# Nanobody substitutions at a mixed polar and hydrophobic site

This site asks a binder to cover a hydrophobic helical surface while satisfying the charged side chains and exposed backbone groups beside it. Burying the first is usually favorable, but stripping water from the others is costly unless they find new partners. The target is annotated simply as a conserved protein, and the binder is a nanobody. All structures and binding effects here are computed, not measured in a laboratory.

Target sequence: MKGIYVLVVEVKDYIEESIGSLGKLSFEGGLYLYIGSAQSNLELRVKRHLSKNKKLHWHIDYLLKNEKVRIKKVLFNKLDKSWECKIASLIEGKPMPKFGSSDCGCISHLFKVDEGQIKFLNNLGFKDFEMGE

Starting nanobody: QVQLVESGGGVVQPGRSLRLSCAASGFTVSDYHTGWYRQAPGKQRELVASIYSEVDVPNYADSVKGRFTISRDNSKNTMYLQMNSLKPEDTAVYYCAKREKSEIYWKYYWGQGTQVTVSS

Backbone model:
């Protein structure tokens, strides 16, 4: 399954975390959206994001390893890869600069948001992705 | 050279309607991320509604969804906000804005604002 996915990430409380090449960043407690794309297998990509036992490769990996950080849910839309940056450009929220955007011209792929942005994504056709619970 | 001029604010009773206008110059409204934001006294400026040229799906704040409608008239280079079923909580200065990328952050160009007061 190919498309654009969004990780709805909850940071339970204020944290500071070393995010690979970005160095130490501060994260307020609250809701964040991480925008990504799956080129071949969305389910495997999401499974990797949920795994606690993985090599730290992407910026999001460093954040997700923190015990106060969890993936609340995953949204998916069968859009081509060009939509990854378009979706990132549509989000109304505080960007975490350069987070996950080394391969593109986007300001960021991680944004601190409120719940209204999840509803906005639903209106764009994003739906909950079920991991076989 | 980018200019945004809001108009149409006023004092109205709860349940009434207002239509705000934003006349833009120095850029083409349909080519950019544009929107309406508001700031109540003592509060941070917040999203009301925004729209991006490449996607014809408006982004509304939860508190205004179903009551407010953003639109654009490209022939007049003007953006509108239709505000229905106004509540006292909608009292704020309303700003239109152009948003663009500036390397690693969003850069906003703001209008002067127009006051909307909803009171009985």
């Amino acid at each position: 399954m190919k498309g654009i996915y969004v990780l709805v990430v909850e940071v339970k409380d204020y944290i500071e975390e070393s995010i690979g090449s970005l160095g130490k960043l501060s994260f307020e407690g609250g809701l964040y959206l991480y925008i990504g794309s799956a080129q071949s297998n969305l389910e495997l990509r999401v499974k990797r994001h949920l795994s606690k036992n993985k090599k730290l490769h992407w910026h999001i990996d460093y954040l997700l390893k923190n015990e106060k950080v969890r993936i609340k849910k995953v949204l998916f839309n069968k859009l081509d890869k060009s939509w990854e940056c378009k979706i990132a450009s549509l989000i109304e929220g505080k960007p975490m600069p350069k987070f996950g955007s080394s391969d593109c011209g986007c300001i960021s792929h991680l944004f601190k948001v409120d719940e209204g942005q999840i509803k906005f994504l639903n209106n764009l056709g994003f739906k909950d992705f079920e991991m076989g619970e | 050279q980018v200019q945004l001029v809001e108009s149409g604010g006023g004092v109205v009773q709860p349940g009434r309607s207002l239509r705000l206008s934003c006349a833009a110059s120095g850029f083409t409204v349909s080519d950019y991320h544009t929107g309406w934001y508001r700031q109540a006294p003592g509060k941070q400026r917040e999203l009301v509604a925004s729209i991006y040229s490449e996607v014809d799906v408006p982004n509304y704040a939860d508190s205004v969804k179903g009551r407010f409608t953003i639109s654009r008239d490209n022939s007049k280079n003007t953006m509108y906000l239709q505000m229905n079923s106004l509540k006292p909580e909608d009292t704020a200065v309303y700003y239109c804005a152009k948003r663009e990328k500036s390397e690693i952050y969003w850069k906003y160009y703001w209008g002067q604002g127009t006051q909307v007061t909803v009171s009985s």

Numbering runs sequentially along each chain, with no antibody scheme. Each round modifies the working design, meaning the best variant so far.

Round 1. Predicted binding strength for p.Asn59Gly + p.Ile104Asp is far lower than for the starting design. In CDR2, Asn59 hydrogen-bonds to the target's Leu90 backbone and Gln117 and rests against its Phe120, while Ile104 in CDR3 lies against target Lys98. The variant cannot be placed reliably. Glycine's lack of a side chain is a plausible cause, though the new charge at 104 could also contribute.

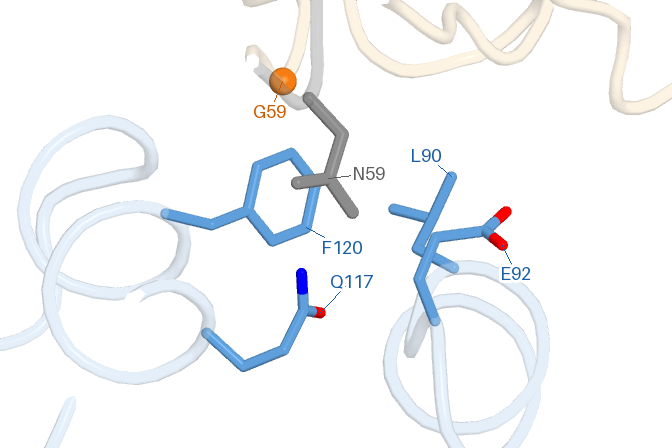
The p.Asn59Gly site, with the old side chain in gray, the new residue in orange, and target Leu90, Glu92, Gln117 and Phe120 in blue. In every panel, a dashed line is a polar contact in that particular model; the text counts only contacts that most of the models share.

Round 2. Affinity after p.Ser50Arg + p.Glu54Tyr is predicted to fall sharply. The binder's Ser50 hydrogen-bonds to target Glu92, whereas its Glu54 only grazes target Lys86. Arginine might look a natural partner for glutamate, but no dependable binding geometry emerges. Binder His33, Tyr37 and Leu47 already surround that glutamate, so a long side chain may not fit.

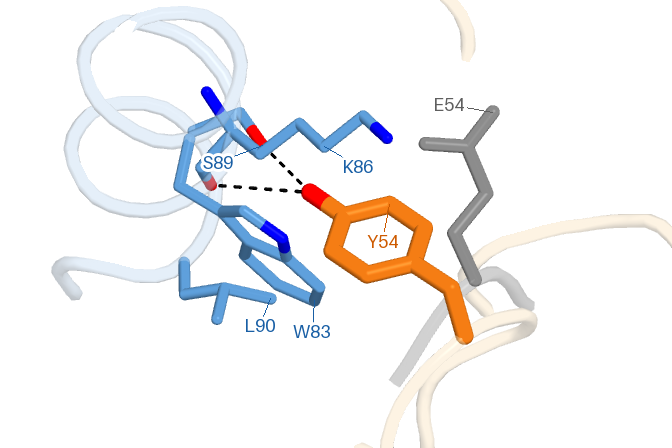
The p.Glu54Tyr substitution beside target Trp83, Lys86, Ser89 and Leu90.

Round 3. In modelled binding, p.Val55Leu + p.Trp106Tyr is an improvement, and it becomes the working design. Leu55 in CDR2 keeps valine's contacts with target Trp83 and Leu90 and also reaches Lys86. Tyr106 in CDR3 stays against target Pro95 and Ile107 but gives up Ser89, which binder Tyr52 now touches. Either substitution could be improving the nonpolar fit. The gain comes even though binder Arg99 loses its salt bridge to target Glu92 and its hydrogen bond to the Ile91 backbone.

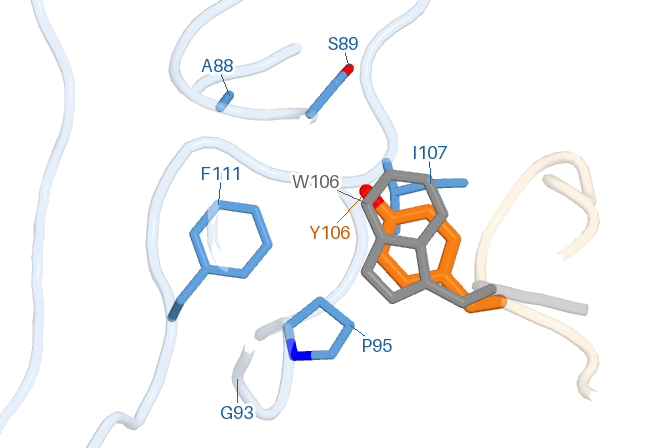
The p.Trp106Tyr substitution among target Ser89, Pro95, Ile107 and Phe111.

Round 4. The p.Arg99Tyr + p.Lys101His variant is expected to bind much more weakly than the working design. Both original CDR3 residues hydrogen-bond to target backbone, Arg99 at Ser89 and Lys101 at Gly105, and the lysine also lies along target Ile107. Stiffer aromatic side chains probably cannot reproduce that reach, although the modelled complex is too uncertain to show it.

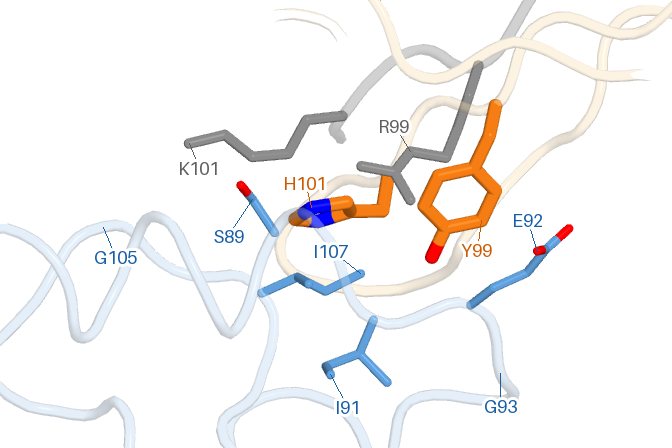
The p.Arg99Tyr + p.Lys101His pair near target Ser89, Glu92, Gly105 and Ile107.

Round 5. Computed affinity after p.His33Asn + p.Tyr106Met is greatly reduced. His33 in CDR1 hydrogen-bonds to target Glu92, and binder Tyr106 covers target Pro95 and Ile107. Asparagine may fall short of the carboxylate, and methionine replaces a flat ring with a flexible chain. Without a trustworthy structure for the variant, both explanations remain conjecture.

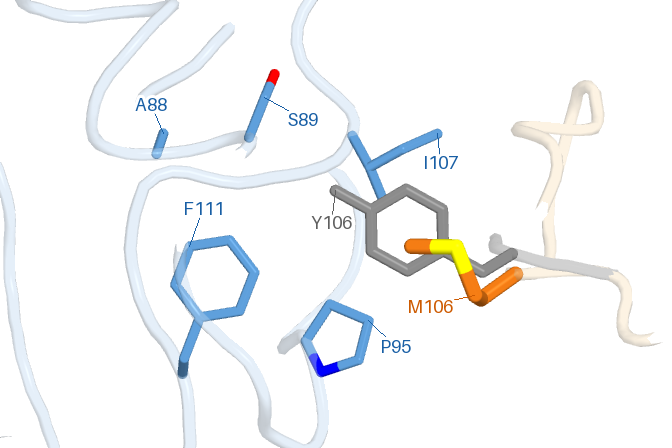
The p.Tyr106Met substitution, overlaid on the earlier design's pose, near target Pro95, Ile107 and Phe111.

Round 6. Binding-wise, p.Ser50Arg + p.Tyr52Val + p.Ser102Met is predicted to be severely impaired. In the working design, Ser50 bonds to target Glu92, Tyr52 leans on target Ser89 and Leu90, and Ser102 just brushes target Ile107. The variant finds no convincing orientation. Arginine at 50 is shared with round 2, which makes it a suspect without isolating it.

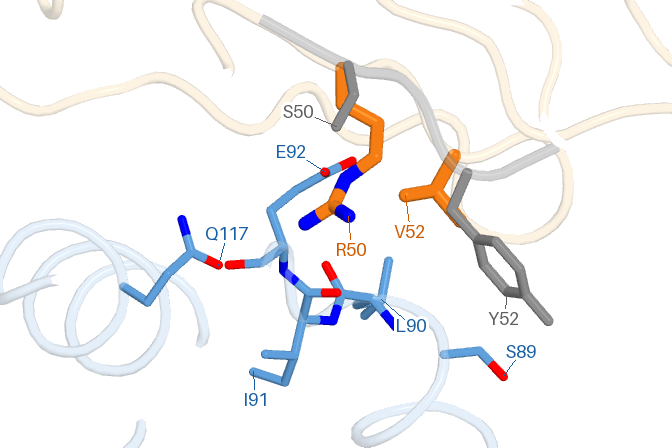
The p.Ser50Arg + p.Tyr52Val pair, superimposed on the earlier design's pose, with target Ser89, Leu90 and Glu92.

Round 7. Predicted binding strength for p.Tyr52Ser + p.Ser102Gly is higher than for the working design, so both are carried forward. Binder Ser52 only skims target Leu90, where tyrosine covered both it and Ser89, and Gly102 remains at the fringe of target Ile107. The neighbors shift, however. Binder Leu55 trades target Trp83 for Leu124, and binder Lys101 and Tyr105 settle against target Gly105 and Pro97 respectively, while CDR3 packing against target Lys98 and Pro95 is lost. Smaller residues may let the loops seat more comfortably.

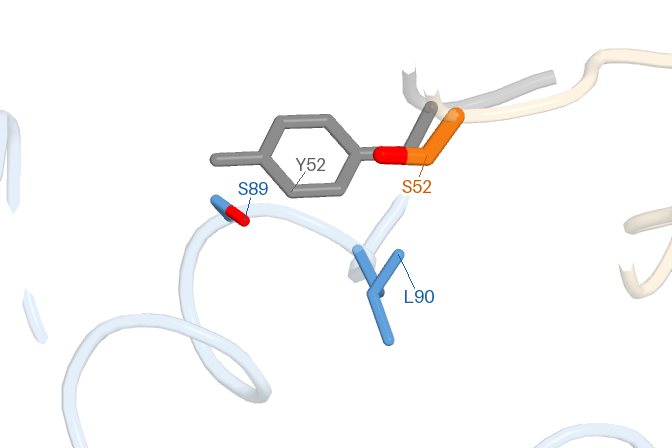
The p.Tyr52Ser substitution next to target Ser89 and Leu90.

Round 8. Affinity after p.Val57Tyr + p.Arg99Ile drops steeply in the prediction. Binder Val57 touches target Leu124, in a spot where tyrosine may be too bulky. Isoleucine at 99 has no side-chain donor to replace arginine's bond to the target's Ser89 backbone. The new contacts cannot be read with confidence, so the blame stays shared.

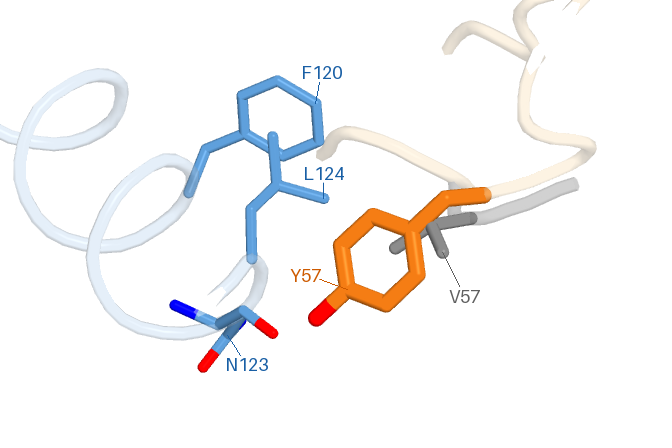
The p.Val57Tyr substitution, placed on the earlier design's pose, beside target Phe120, Asn123 and Leu124.

Round 9. For p.Asn59Leu + p.Arg99His, modelled binding is badly impaired, with no well-defined complex. Leucine is about the size of asparagine and might still meet target Phe120, but its side chain cannot hydrogen-bond to the target's Leu90 backbone or Gln117. Histidine at 99 can donate a hydrogen bond, yet may be too short to reach target Ser89.

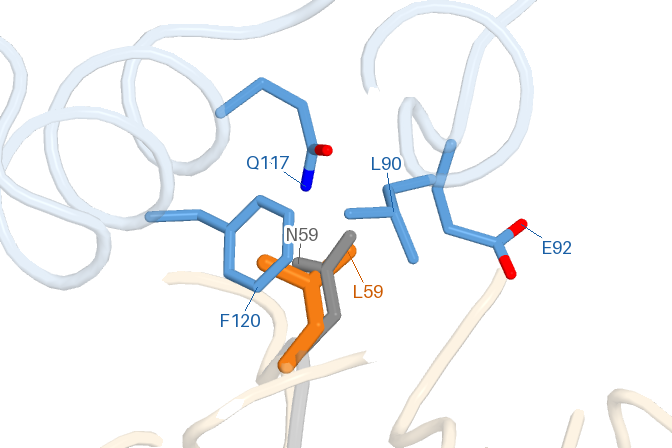
The p.Asn59Leu substitution, overlaid on the earlier design's pose, with target Leu90, Gln117 and Phe120.

Round 10. Binding strength for p.Arg99Lys + p.Tyr106Asp is computed to be far below that of the working design. Lysine keeps the charge at 99 but lacks the guanidinium group that probably serves the target's Ser89 backbone. Aspartate puts a carboxylate where a ring lay against the target's hydrophobic Ile107. The variant's placement is unresolved, and since the aspartate alone might explain the loss, this is no clean test of lysine.

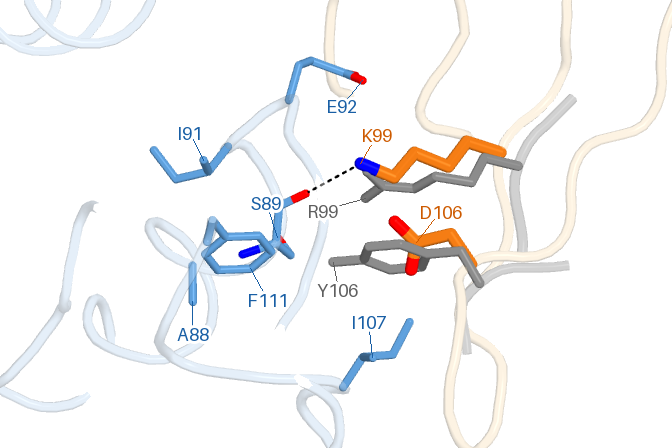
The p.Arg99Lys + p.Tyr106Asp pair near target Ser89, Glu92, Ile107 and Phe111.

Round 11. Predicted affinity after p.Leu55Val + p.Asp56Asn + p.Val57Ile is improved, and this becomes the working design. Binder Val55 keeps target Leu90 and Leu124 and regains Trp83. Ile57 spans target Phe120, Asn123 and Leu124, where the preceding valine reached only Leu124. Position 56 makes no persistent contact before or after, and binder Glu103 gains a backbone hydrogen bond to target Lys98. Fuller coverage of the hydrophobic patch is a likely explanation, though removing the charge at 56 may also matter.

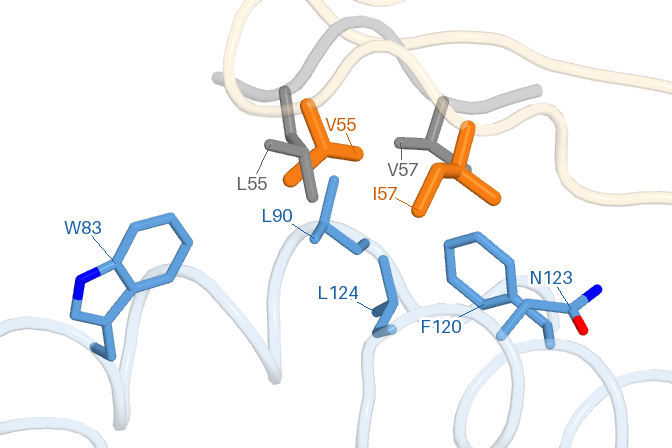
The p.Leu55Val + p.Val57Ile pair with target Trp83, Leu90, Phe120, Asn123 and Leu124.

Round 12. In binding terms, p.Pro58Gly + p.Asn59Ser is predicted to be impaired, though less severely than the earlier losing variants. Binder Ser59 retains the contacts with target Gln117 and Phe120 but misses the Leu90 backbone. Position 58 stays marginal to target Phe120, although glycine there may loosen CDR2. Binder Asp62 exchanges its salt bridge to target Lys119 for contacts with Asp114 and Glu115. Binder Arg99 recovers its salt bridge to target Glu92, evidently without making up the difference.

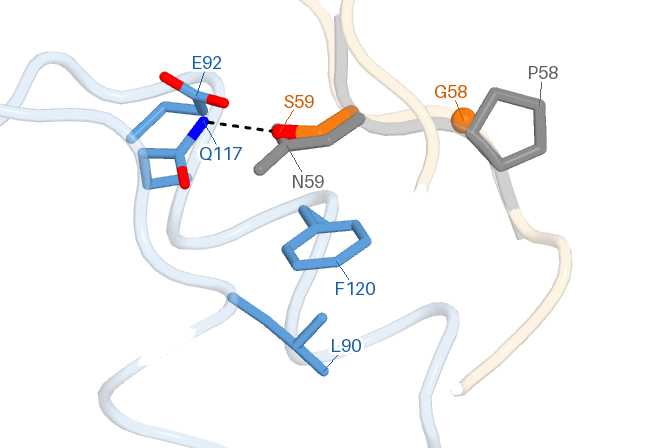
The p.Pro58Gly + p.Asn59Ser pair beside target Leu90, Glu92, Gln117 and Phe120.

Round 13. Expected binding strength for p.Ser50Tyr + p.Glu54Gln + p.Glu103Tyr is far lower than for the working design. Binder Tyr50 still touches target Glu92 but hydrogen-bonds to the Leu90 backbone instead, and binder His33 also loses its bond to that glutamate. Tyr103 lets go of target Lys98, and binder Val55 and Lys101 lose packing against target Leu124 and Gly105 respectively. Gln54 keeps target Lys86 and adds a bond to Ser89, without rescuing the variant. Crowding around the glutamate would fit both this result and the arginine variants at 50.

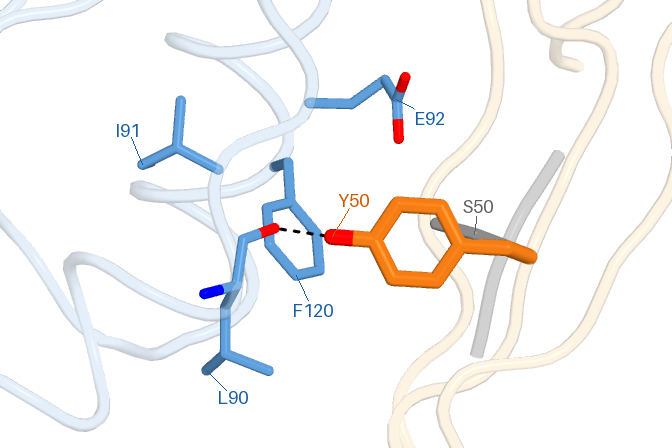
The p.Ser50Tyr substitution among target Leu90, Ile91, Glu92 and Phe120.

Round 14. Affinity after p.Arg99Ser + p.Lys101Pro is computed to be greatly reduced, and no reliable bound arrangement appears. The hydrogen bonds to the target backbone at Ser89 and Gly105 are again at stake, along with packing against Ile107. Serine is probably too short to stand in for arginine, while proline has no donor and may distort CDR3.

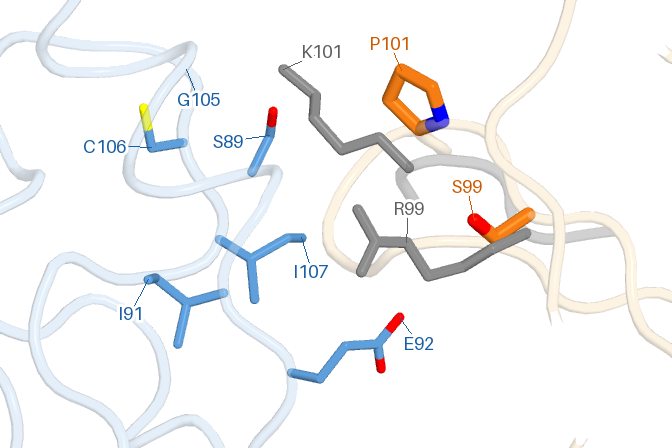
The p.Arg99Ser + p.Lys101Pro pair, superimposed on the earlier design's pose, near target Ser89, Glu92, Gly105 and Ile107.

Round 15. With p.Ile57Asn + p.Lys101Met + p.Ile104Phe, predicted binding is heavily impaired. Asparagine brings a polar amide to where binder Ile57 covered target Phe120 and Leu124. Methionine resembles the aliphatic stem of binder Lys101 but lacks the amine that presumably bonds to target Gly105. Phenylalanine adds bulk where binder Ile104 meets target Pro97. The complex is too poorly defined to separate these effects.

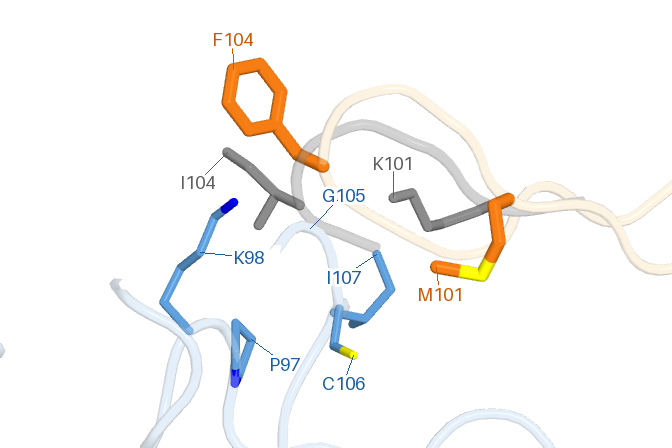
The p.Lys101Met + p.Ile104Phe pair, placed on the earlier design's pose, with target Pro97, Lys98, Gly105 and Ile107.

The best design overall comes from round 11 and differs from the start by p.Tyr52Ser + p.Asp56Asn + p.Val57Ile + p.Ser102Gly + p.Trp106Tyr. It is predicted to bind far better than the start, with moderate confidence in the modelled interface.

Final nanobody: QVQLVESGGGVVQPGRSLRLSCAASGFTVSDYHTGWYRQAPGKQRELVASISSEVNIPNYADSVKGRFTISRDNSKNTMYLQMNSLKPEDTAVYYCAKREKGEIYYKYYWGQGTQVTVSS

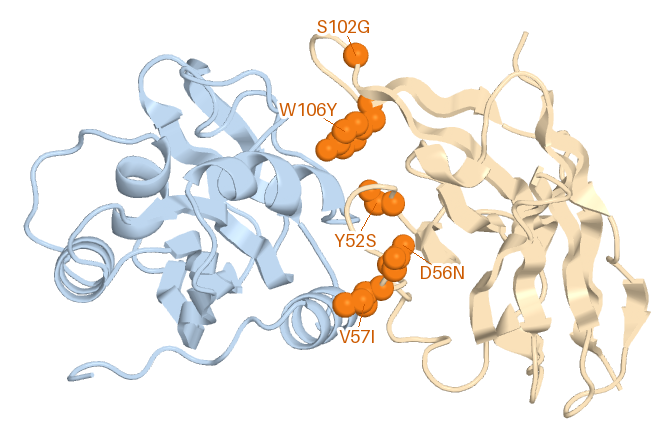
The whole final complex, with the target in pale blue, the binder in pale orange, and side chains that differ from the start as orange spheres.

Because substitutions always come in groups here, preferences at single positions are inferences. On the hydrophobic patch formed by target Trp83, Leu90, Phe120 and Leu124, the predictions favor aliphatic binder residues: valine or leucine at 55 and isoleucine at 57. Around target Glu92 they favor hydrogen bonds from binder His33, Tyr37 and a small Ser50, with Leu47 alongside, and a salt bridge to that glutamate appears dispensable. The target's exposed backbone is best served by binder Asn59, Arg99 and Lys101, while binder Asp62 pairs with target Lys119.

The predictions also favor small residues at binder positions 52 and 102, and a tyrosine at 106 against target Ile107. They argue against bulk at 50, a polar or oversized residue at 57, loss of the ring at 106, and shortening or removing the hydrogen-bond donors at 59, 99 and 101.